# Nanobody mutations against a YlbF family regulator

The target is a YlbF family regulator from Latilactobacillus fuchuensis.

Target sequence: MTEEKMLALEPAIVAELDRLTTLIQANQTVQRFQAIEQTVKQHPEIAQLQTDIEAAQKEAVQAVHYNKPNAARVDNQVADQLNQQLADNPLVQEYRAALYEANATLEYMTTYLQSQIDGLDE

Starting nanobody, numbered sequentially rather than by an antibody scheme: QVQLQESGGGLVQAGGSLRLSCTASGRTFSIDAMGWFRQAPGKDREFVAAISWSGGSTDNAGSVKGRFTISRDNAKNTVYLQMNSLKPEDTAVYYCAAGTGPSLRSTLMVDYWGQGTQVTVSS

Predicted starting complex, target first:
Amino acid sequence: MTEEKMLALEPAIVAELDRLTTLIQANQTVQRFQAIEQTVKQHPEIAQLQTDIEAAQKEAVQAVHYNKPNAARVDNQVADQLNQQLADNPLVQEYRAALYEANATLEYMTTYLQSQIDGLDE
Amino acid sequence: QVQLQESGGGLVQAGGSLRLSCTASGRTFSIDAMGWFRQAPGKDREFVAAISWSGGSTDNAGSVKGRFTISRDNAKNTVYLQMNSLKPEDTAVYYCAAGTGPSLRSTLMVDYWGQGTQVTVSS
């Protein structure tokens, strides 16, 4: 059996090991996100920021509706400042990064599994 | 600053259809995704659907998959939610949402909210 035939068998084994590694990493990534999400939900200052942002944005829309452009500008500036406070919060930053990683990992797995299914149809 | 303006809510009979629109104005270049959340009385606001601003990639909540379709018109900075096969449990205030992050599945990813539009589905 030549080195090339042994290498051909090795690629099938390597592909299966890569598949298992990907599934394990995806589970760990989702579990990390779930833990961070639990932590964020228990922080009332984050919930209050979200409430305040929504309120300011609603006031801005009302100001536009009543043709009060100076009031709308001020309300939008308040909303922008509160959004910046939310974005600067370390727990929110960690949550957003973890969600991004979880979504990217799951998208990669879905694409990988579909390509393996398509290959079996050959 | 971004402003979201919703339209298209109303009363509809079960099994019927309704189309919601949301137009974004202002500094929209920072938005990565737009979509919809809904809130029934006494319940938490929940994700419905989202579409990427540039790529057209869509994401739908399991409870509306196959019945609701999100689409966009980039020329008008507008997203649409086509709601078919409506059920009484779809009754809620529907909020347009926009965010600068990679996902809109959580209210924590939402940077801008609309005022909401009432959708009522009667039997």
């Amino acid at each position: 059996m030549t080195e090339e035939k042994m290498l051909a068998l090795e690629p099938a084994i390597v592909a299966e090991l890569d598949r298992l590694t990907t599934l394990i990493q995806a589970n760990q990534t989702v579990q990390r996100f779930q833990a961070i999400e639990q932590t964020v939900k228990q922080h009332p200052e984050i919930a209050q920021l979200q409430t305040d942002i929504e309120a300011a944005q609603k006031e801005a829309v009302q100001a536009v509706h009543y043709n009060k452009p100076n009031a709308a500008r001020v309300d939008n500036q308040v909303a922008d400042q509160l959004n910046q406070q939310l974005a600067d919060n370390p727990l929110v930053q960690e949550y957003r990064a973890a969600l991004y990683e979880a979504n990217a990992t799951l998208e990669y797995m879905t694409t990988y599994l579909q390509s393996q299914i398509d290959g079996l149809d050959e | 600053q971004v402003q979201l303006q919703e339209s298209g809510g109303g009363l509809v009979q079960a099994g019927g259809s309704l189309r919601l629109s949301c137009t974004a104005s202002g500094r929209t270049f920072s938005i990565d995704a737009m979509g919809w959340f809904r809130q029934a009385p006494g319940k938490d606001r929940e994700f419905v659907a989202a579409i990427s601003w540039s790529g057209g990639s869509t994401d739908n909540a399991g409870s509306v998959k196959g019945r609701f379709t999100i689409s966009r018109d980039n020329a008008k900075n507008t997203v649409y939610l086509q709601m078919n096969s409506l059920k009484p449990e779809d009754t809620a205030v529907y909020y347009c949402a926009a965010g600068t992050g990679p996902s809109l599945r959580s209210t924590l990813m939402v940077d801008y909210w609309g005022q909401g539009t009432q959708v009522t589905v009667s039997s």

All structures and binding changes described here are computed predictions, not measurements.

## L104→V

What happens when binder L104, in CDR3, becomes the shorter valine?

Result: The mutant ranks lower than the starting design, which remains the parent sequence. Leucine has no stable target contact here, and the valine mutant cannot be placed reliably on the target. The contacts do not explain the loss.

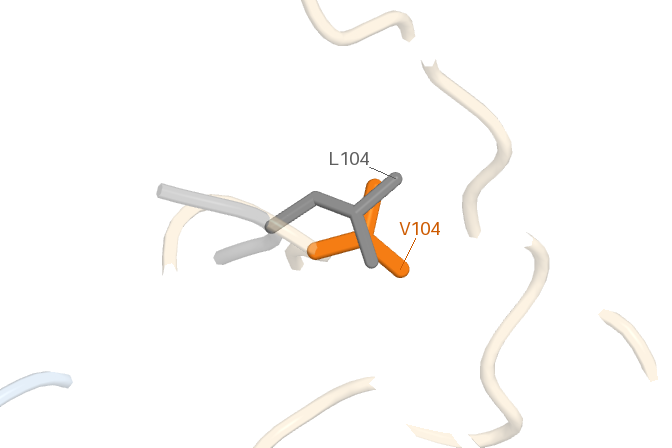
L104→V, with the old side chain gray and the new one orange; target residues, blue in close-ups, are too distant to appear. Only one of the repeated predictions is pictured each time, with dashes for its possible hydrogen bonds; the text counts only contacts that most of the models share.

## G55→D and S103→F

How does the binder fare with aspartate at CDR2 position 55 and phenylalanine at CDR3 position 103?

Result: Predicted affinity rises, and both mutations enter the parent sequence. Position 55 has no steady contact before or after. Binder S103 touches target L99 and hydrogen-bonds to N103; phenylalanine gives up that bond and lies against L99, Y100 and N103. Covering this largely nonpolar patch may help, but neither mutation is tested alone.

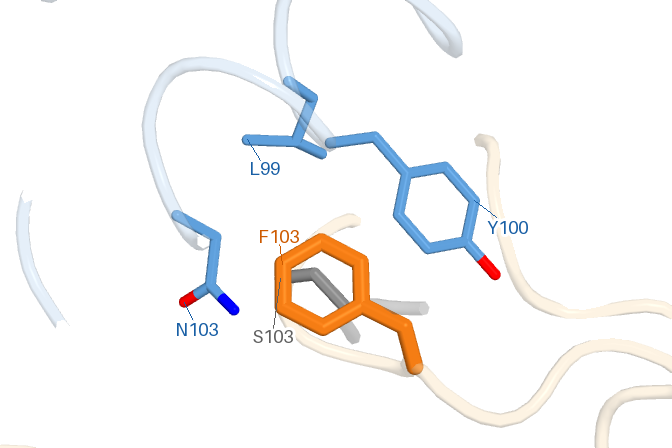
S103→F beside target L99, Y100 and N103.

## M109→I and D111→E

What follows from two conservative CDR3 swaps, methionine to isoleucine and aspartate to glutamate?

Result: The mutant ranks about level with the parent sequence and is not kept. Isoleucine preserves the packing against target R96 and L99, and binder L108 gains contact with target V40. Position 111 still hydrogen-bonds to target Q57 and N83. Those bonds involve backbone, which may explain the tolerance.

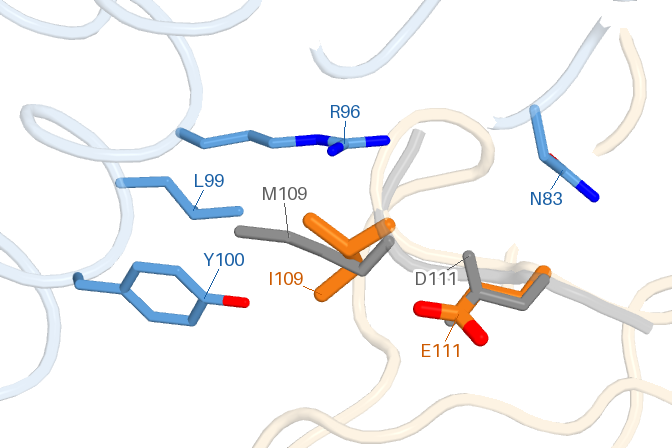
M109→I and D111→E with target N83, R96, L99 and Y100.

## M109→W

What does tryptophan do in place of binder M109?

Result: Predicted affinity falls sharply, so methionine stays. It rests against target R96 and L99, whereas the mutant has no dependable bound structure. Since isoleucine is tolerated here, the likely problem is the bulk of the rigid double ring.

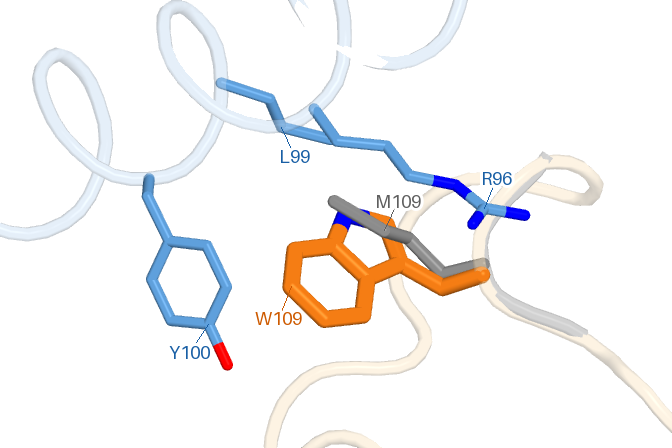
M109→W laid onto the parent sequence's pose, with target R96, L99 and Y100.

## T107→V

Does it matter if CDR3 threonine 107 becomes valine?

Result: The mutation is predicted to impair binding and is dropped. Threonine hydrogen-bonds to target Q50, while valine only grazes it. Valine has a similar shape but a methyl in place of the hydroxyl, which points to the lost bond as the cause.

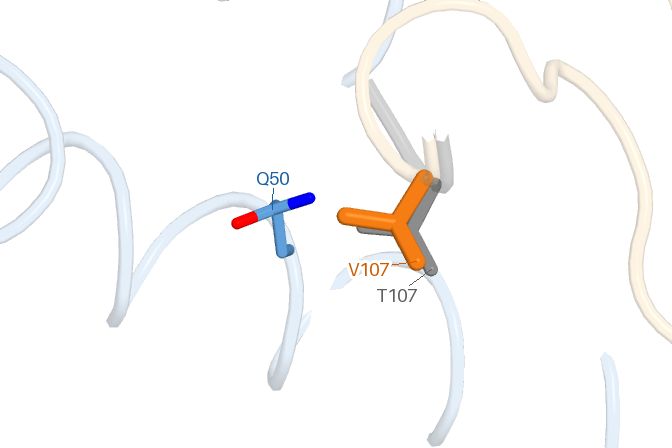
T107→V next to target Q50.

## L108→I

How does the binder respond when CDR3 leucine 108 becomes its isomer, isoleucine?

Result: The mutant ranks far lower, and leucine is retained. L108 nestles among target Q50, L86 and Y95 and makes a backbone hydrogen bond with R96. With isoleucine, no convincing binding arrangement emerges. Both are equally large and hydrophobic, so branching nearer the backbone probably fits this site poorly.

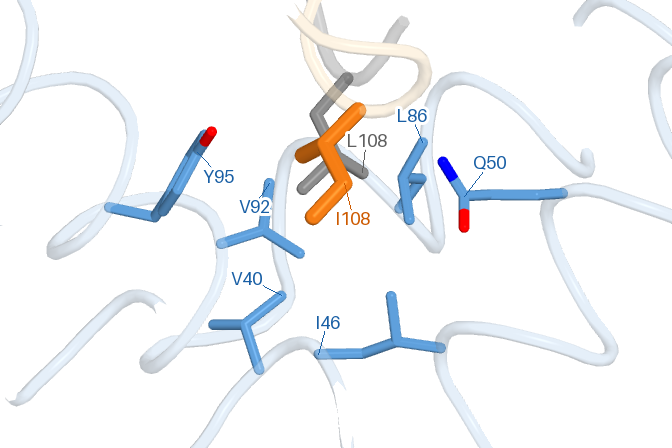
L108→I among target V40, I46, Q50, L86, V92 and Y95.

## S106→N

What is the effect of asparagine in place of CDR3 serine 106?

Result: Predicted affinity falls steeply, and the parent sequence stands. Serine both touches and hydrogen-bonds to target Y95; the mutant's placement is uncertain. Asparagine can also form hydrogen bonds, but its larger amide may not fit where the small hydroxyl does.

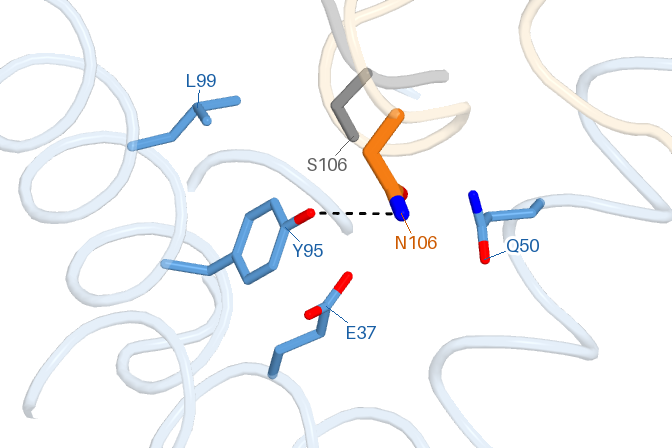
S106→N with target E37, Q50, Y95 and L99.

## G101→R

What happens when CDR3 glycine 101 becomes arginine?

Result: The mutant ranks higher and becomes the parent sequence. Glycine makes no lasting contact, and arginine sits near target R96. Neighboring positive charges would normally repel, so the contacts leave this gain unexplained.

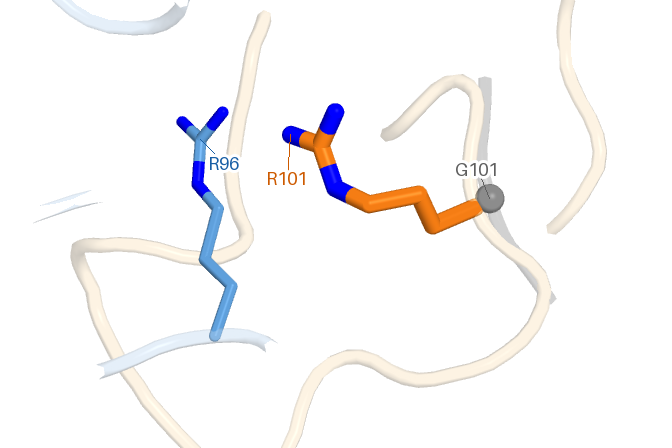
G101→R near target R96.

## R105→G

How does replacing CDR3 arginine 105 with glycine play out?

Result: The mutation is predicted to improve binding and is carried forward. Arginine only brushes target N103, and glycine has no steady contact. The neighbors change roles, however: binder L104 takes over the packing against target L99, Y100 and N103 from binder F103. Glycine's flexibility may let the loop settle more comfortably on this patch.

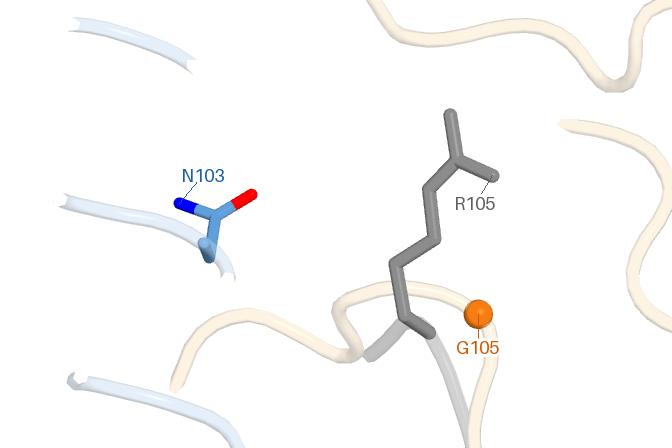
R105→G beside target N103.

## D32→E and L104→V

What comes of pairing glutamate at CDR1 position 32 with valine at CDR3 position 104?

Result: Predicted affinity is about unchanged, and neither mutation is kept. Position 32 has no stable target contact in either form. Valine covers target L99, Y100 and N103 as leucine does, while binder P102 gains packing and a backbone hydrogen bond with target Y100. Unlike the starting loop, this one appears to accept valine.

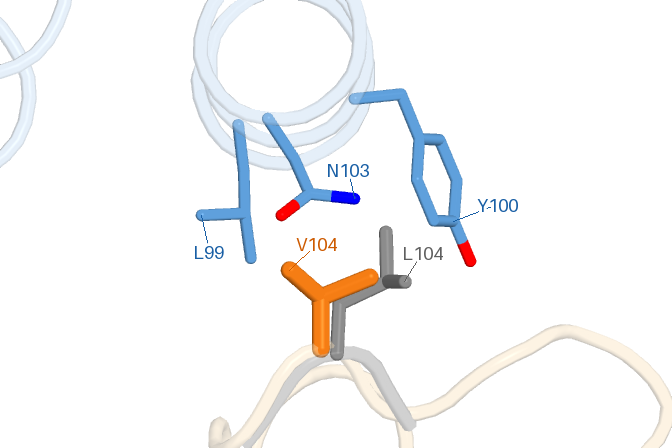
L104→V against target L99, Y100 and N103.

## P102→L and D111→K

What if CDR3 takes leucine at position 102 and lysine at position 111?

Result: The pair ranks far lower and is discarded. Position 102 shifts its faint contact from target Y100 to N103, while K111 keeps the backbone hydrogen bonds with target Q57 and N83. Binder L104 and M109 both lose target Y100, and binder R101 is no longer near target R96. Removing proline may reshape the loop, but the charge reversal could also be responsible.

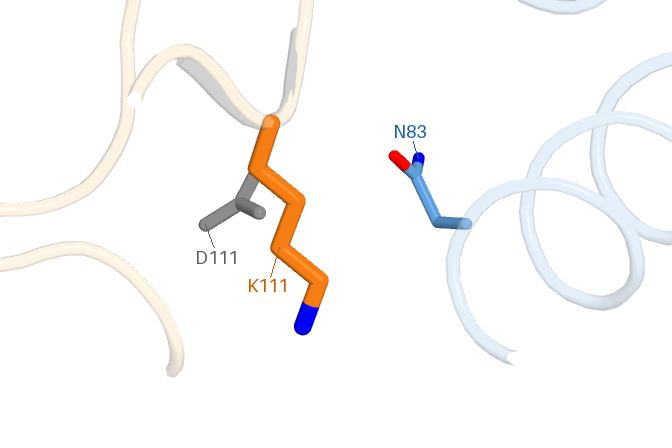
D111→K next to target N83.

## Y112→F

Does removing the hydroxyl from CDR3 tyrosine 112 change anything?

Result: The ranking hardly moves, and tyrosine stays. Either ring only skims target Q57 and D80, suggesting that the hydroxyl contributes little.

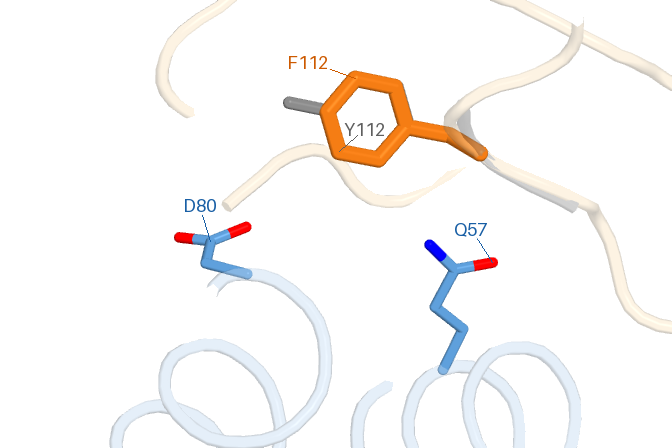
Y112→F with target Q57 and D80.

## L104→V

How does valine alone at binder position 104 compare with the current parent sequence?

Result: Predicted affinity holds about steady, so leucine remains. Valine preserves the contacts with target L99, Y100 and N103, and binder P102 again gains packing and a backbone hydrogen bond with target Y100. The tolerance therefore does not require D32→E. The same mutation ranks lower in the starting design, so its effect depends on the surrounding sequence.

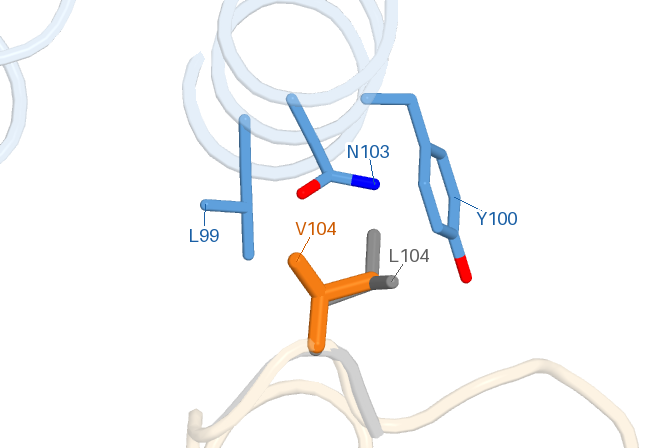
L104→V beside target L99, Y100 and N103.

## L108→S

What does a small, polar serine do at binder position 108?

Result: It is predicted to impair binding severely and is rejected. Leucine's fit against target Q50, L86 and Y95, with its backbone bond to R96, gives way to a complex that cannot be modelled with confidence. Together with the isoleucine result, this suggests that the site needs both leucine's nonpolar bulk and its shape.

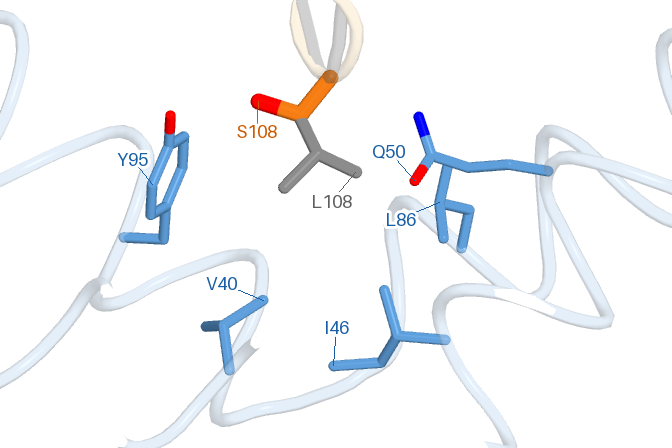
L108→S laid onto the parent sequence's pose, with target V40, I46, Q50, L86 and Y95.

## T100→G

What follows when CDR3 threonine 100 becomes glycine?

Result: The mutant ranks about the same and is not adopted. Neither residue engages the target consistently, so this side chain seems dispensable.

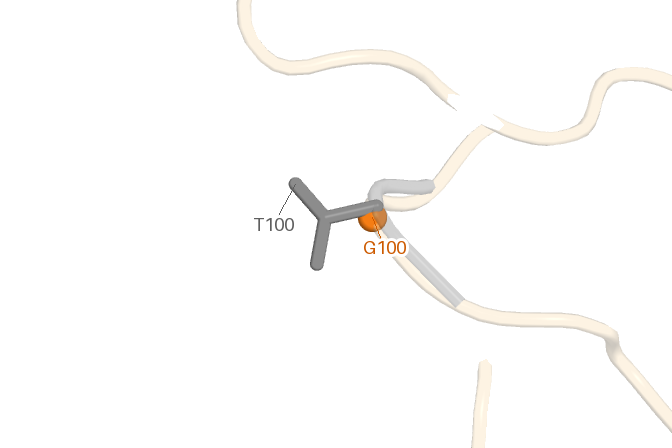
T100→G, with no target residue near enough to draw.

## F29→S and L104→V

How does the binder fare with serine at CDR1 position 29 and valine at CDR3 position 104?

Result: Predicted binding is essentially unchanged, and the parent sequence stays. Position 29 has no regular contact either way, and valine keeps leucine's contacts with target L99, Y100 and N103. Binder R101 and P102 now lean on target Y100, with P102 adding a backbone hydrogen bond. Extra contacts need not raise the ranking.

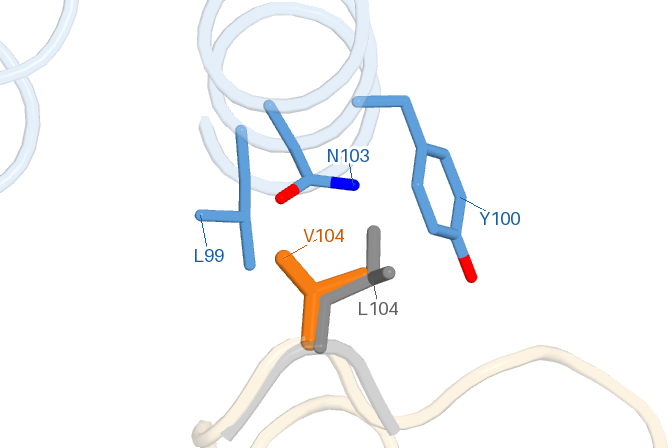
L104→V with target L99, Y100 and N103.

## L104→P

What is the effect of proline at binder position 104?

Result: Predicted affinity falls greatly, and leucine is kept. Proline still meets target L99 and N103 but loses Y100, which both leucine and valine reach in this loop. That loss, proline's restricted backbone, or both may account for the drop.

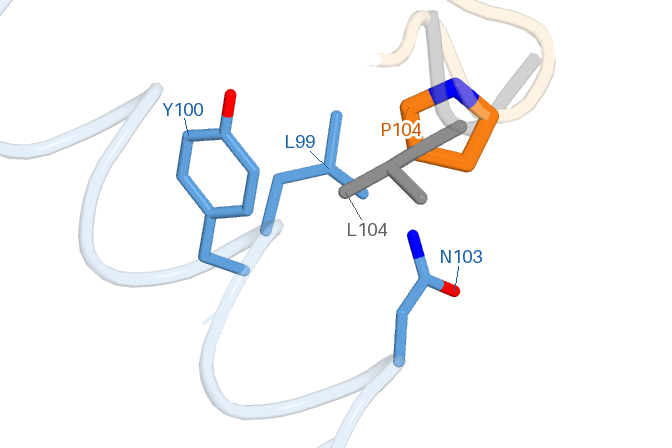
L104→P beside target L99, Y100 and N103.

## G55→D, G101→R, S103→F and R105→G together

The best design carries these four mutations. It ranks far higher than the start, and its interface is predicted with confidence.

Final sequence: QVQLQESGGGLVQAGGSLRLSCTASGRTFSIDAMGWFRQAPGKDREFVAAISWSDGSTDNAGSVKGRFTISRDNAKNTVYLQMNSLKPEDTAVYYCAAGTRPFLGSTLMVDYWGQGTQVTVSS

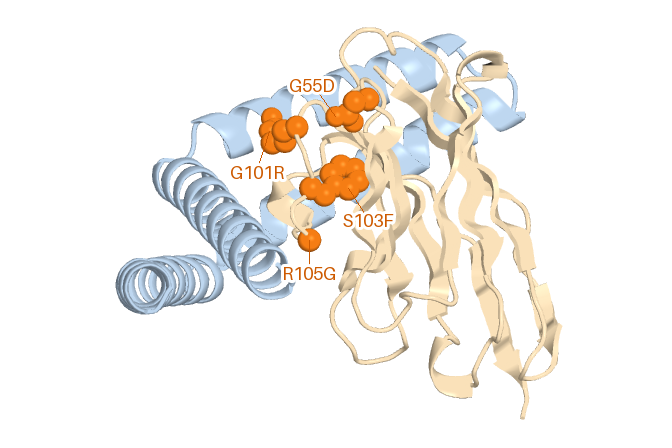
The final complex, with the target pale blue, the binder pale orange and side chains that differ from the start as orange spheres.

## What this target wants from a binder

On this helical surface, the predictions favor a CDR3 anchored by leucine at 108, against target Q50, L86 and Y95. Beside it, they prefer small hydroxyl side chains: S106 for target Y95 and T107 for target Q50. Methionine or isoleucine at 109 suits target R96 and L99. With glycine at 105, leucine or valine at 104 covers target L99, Y100 and N103. Binder R101 is favored for unclear reasons, and D55 and F103 are supported only as a pair.

Binder position 111 supplies backbone hydrogen bonds and accepts either acidic residue. The framework also takes part, though no mutant tests it: binder R45 forms a salt bridge with target E54, W113 meets target E54 and Q57, and binder Q1, Q3 and Q115 add packing.

The predictions disfavor isoleucine or serine at 108, asparagine at 106, valine at 107, tryptophan at 109, proline at 104, and P102→L combined with D111→K.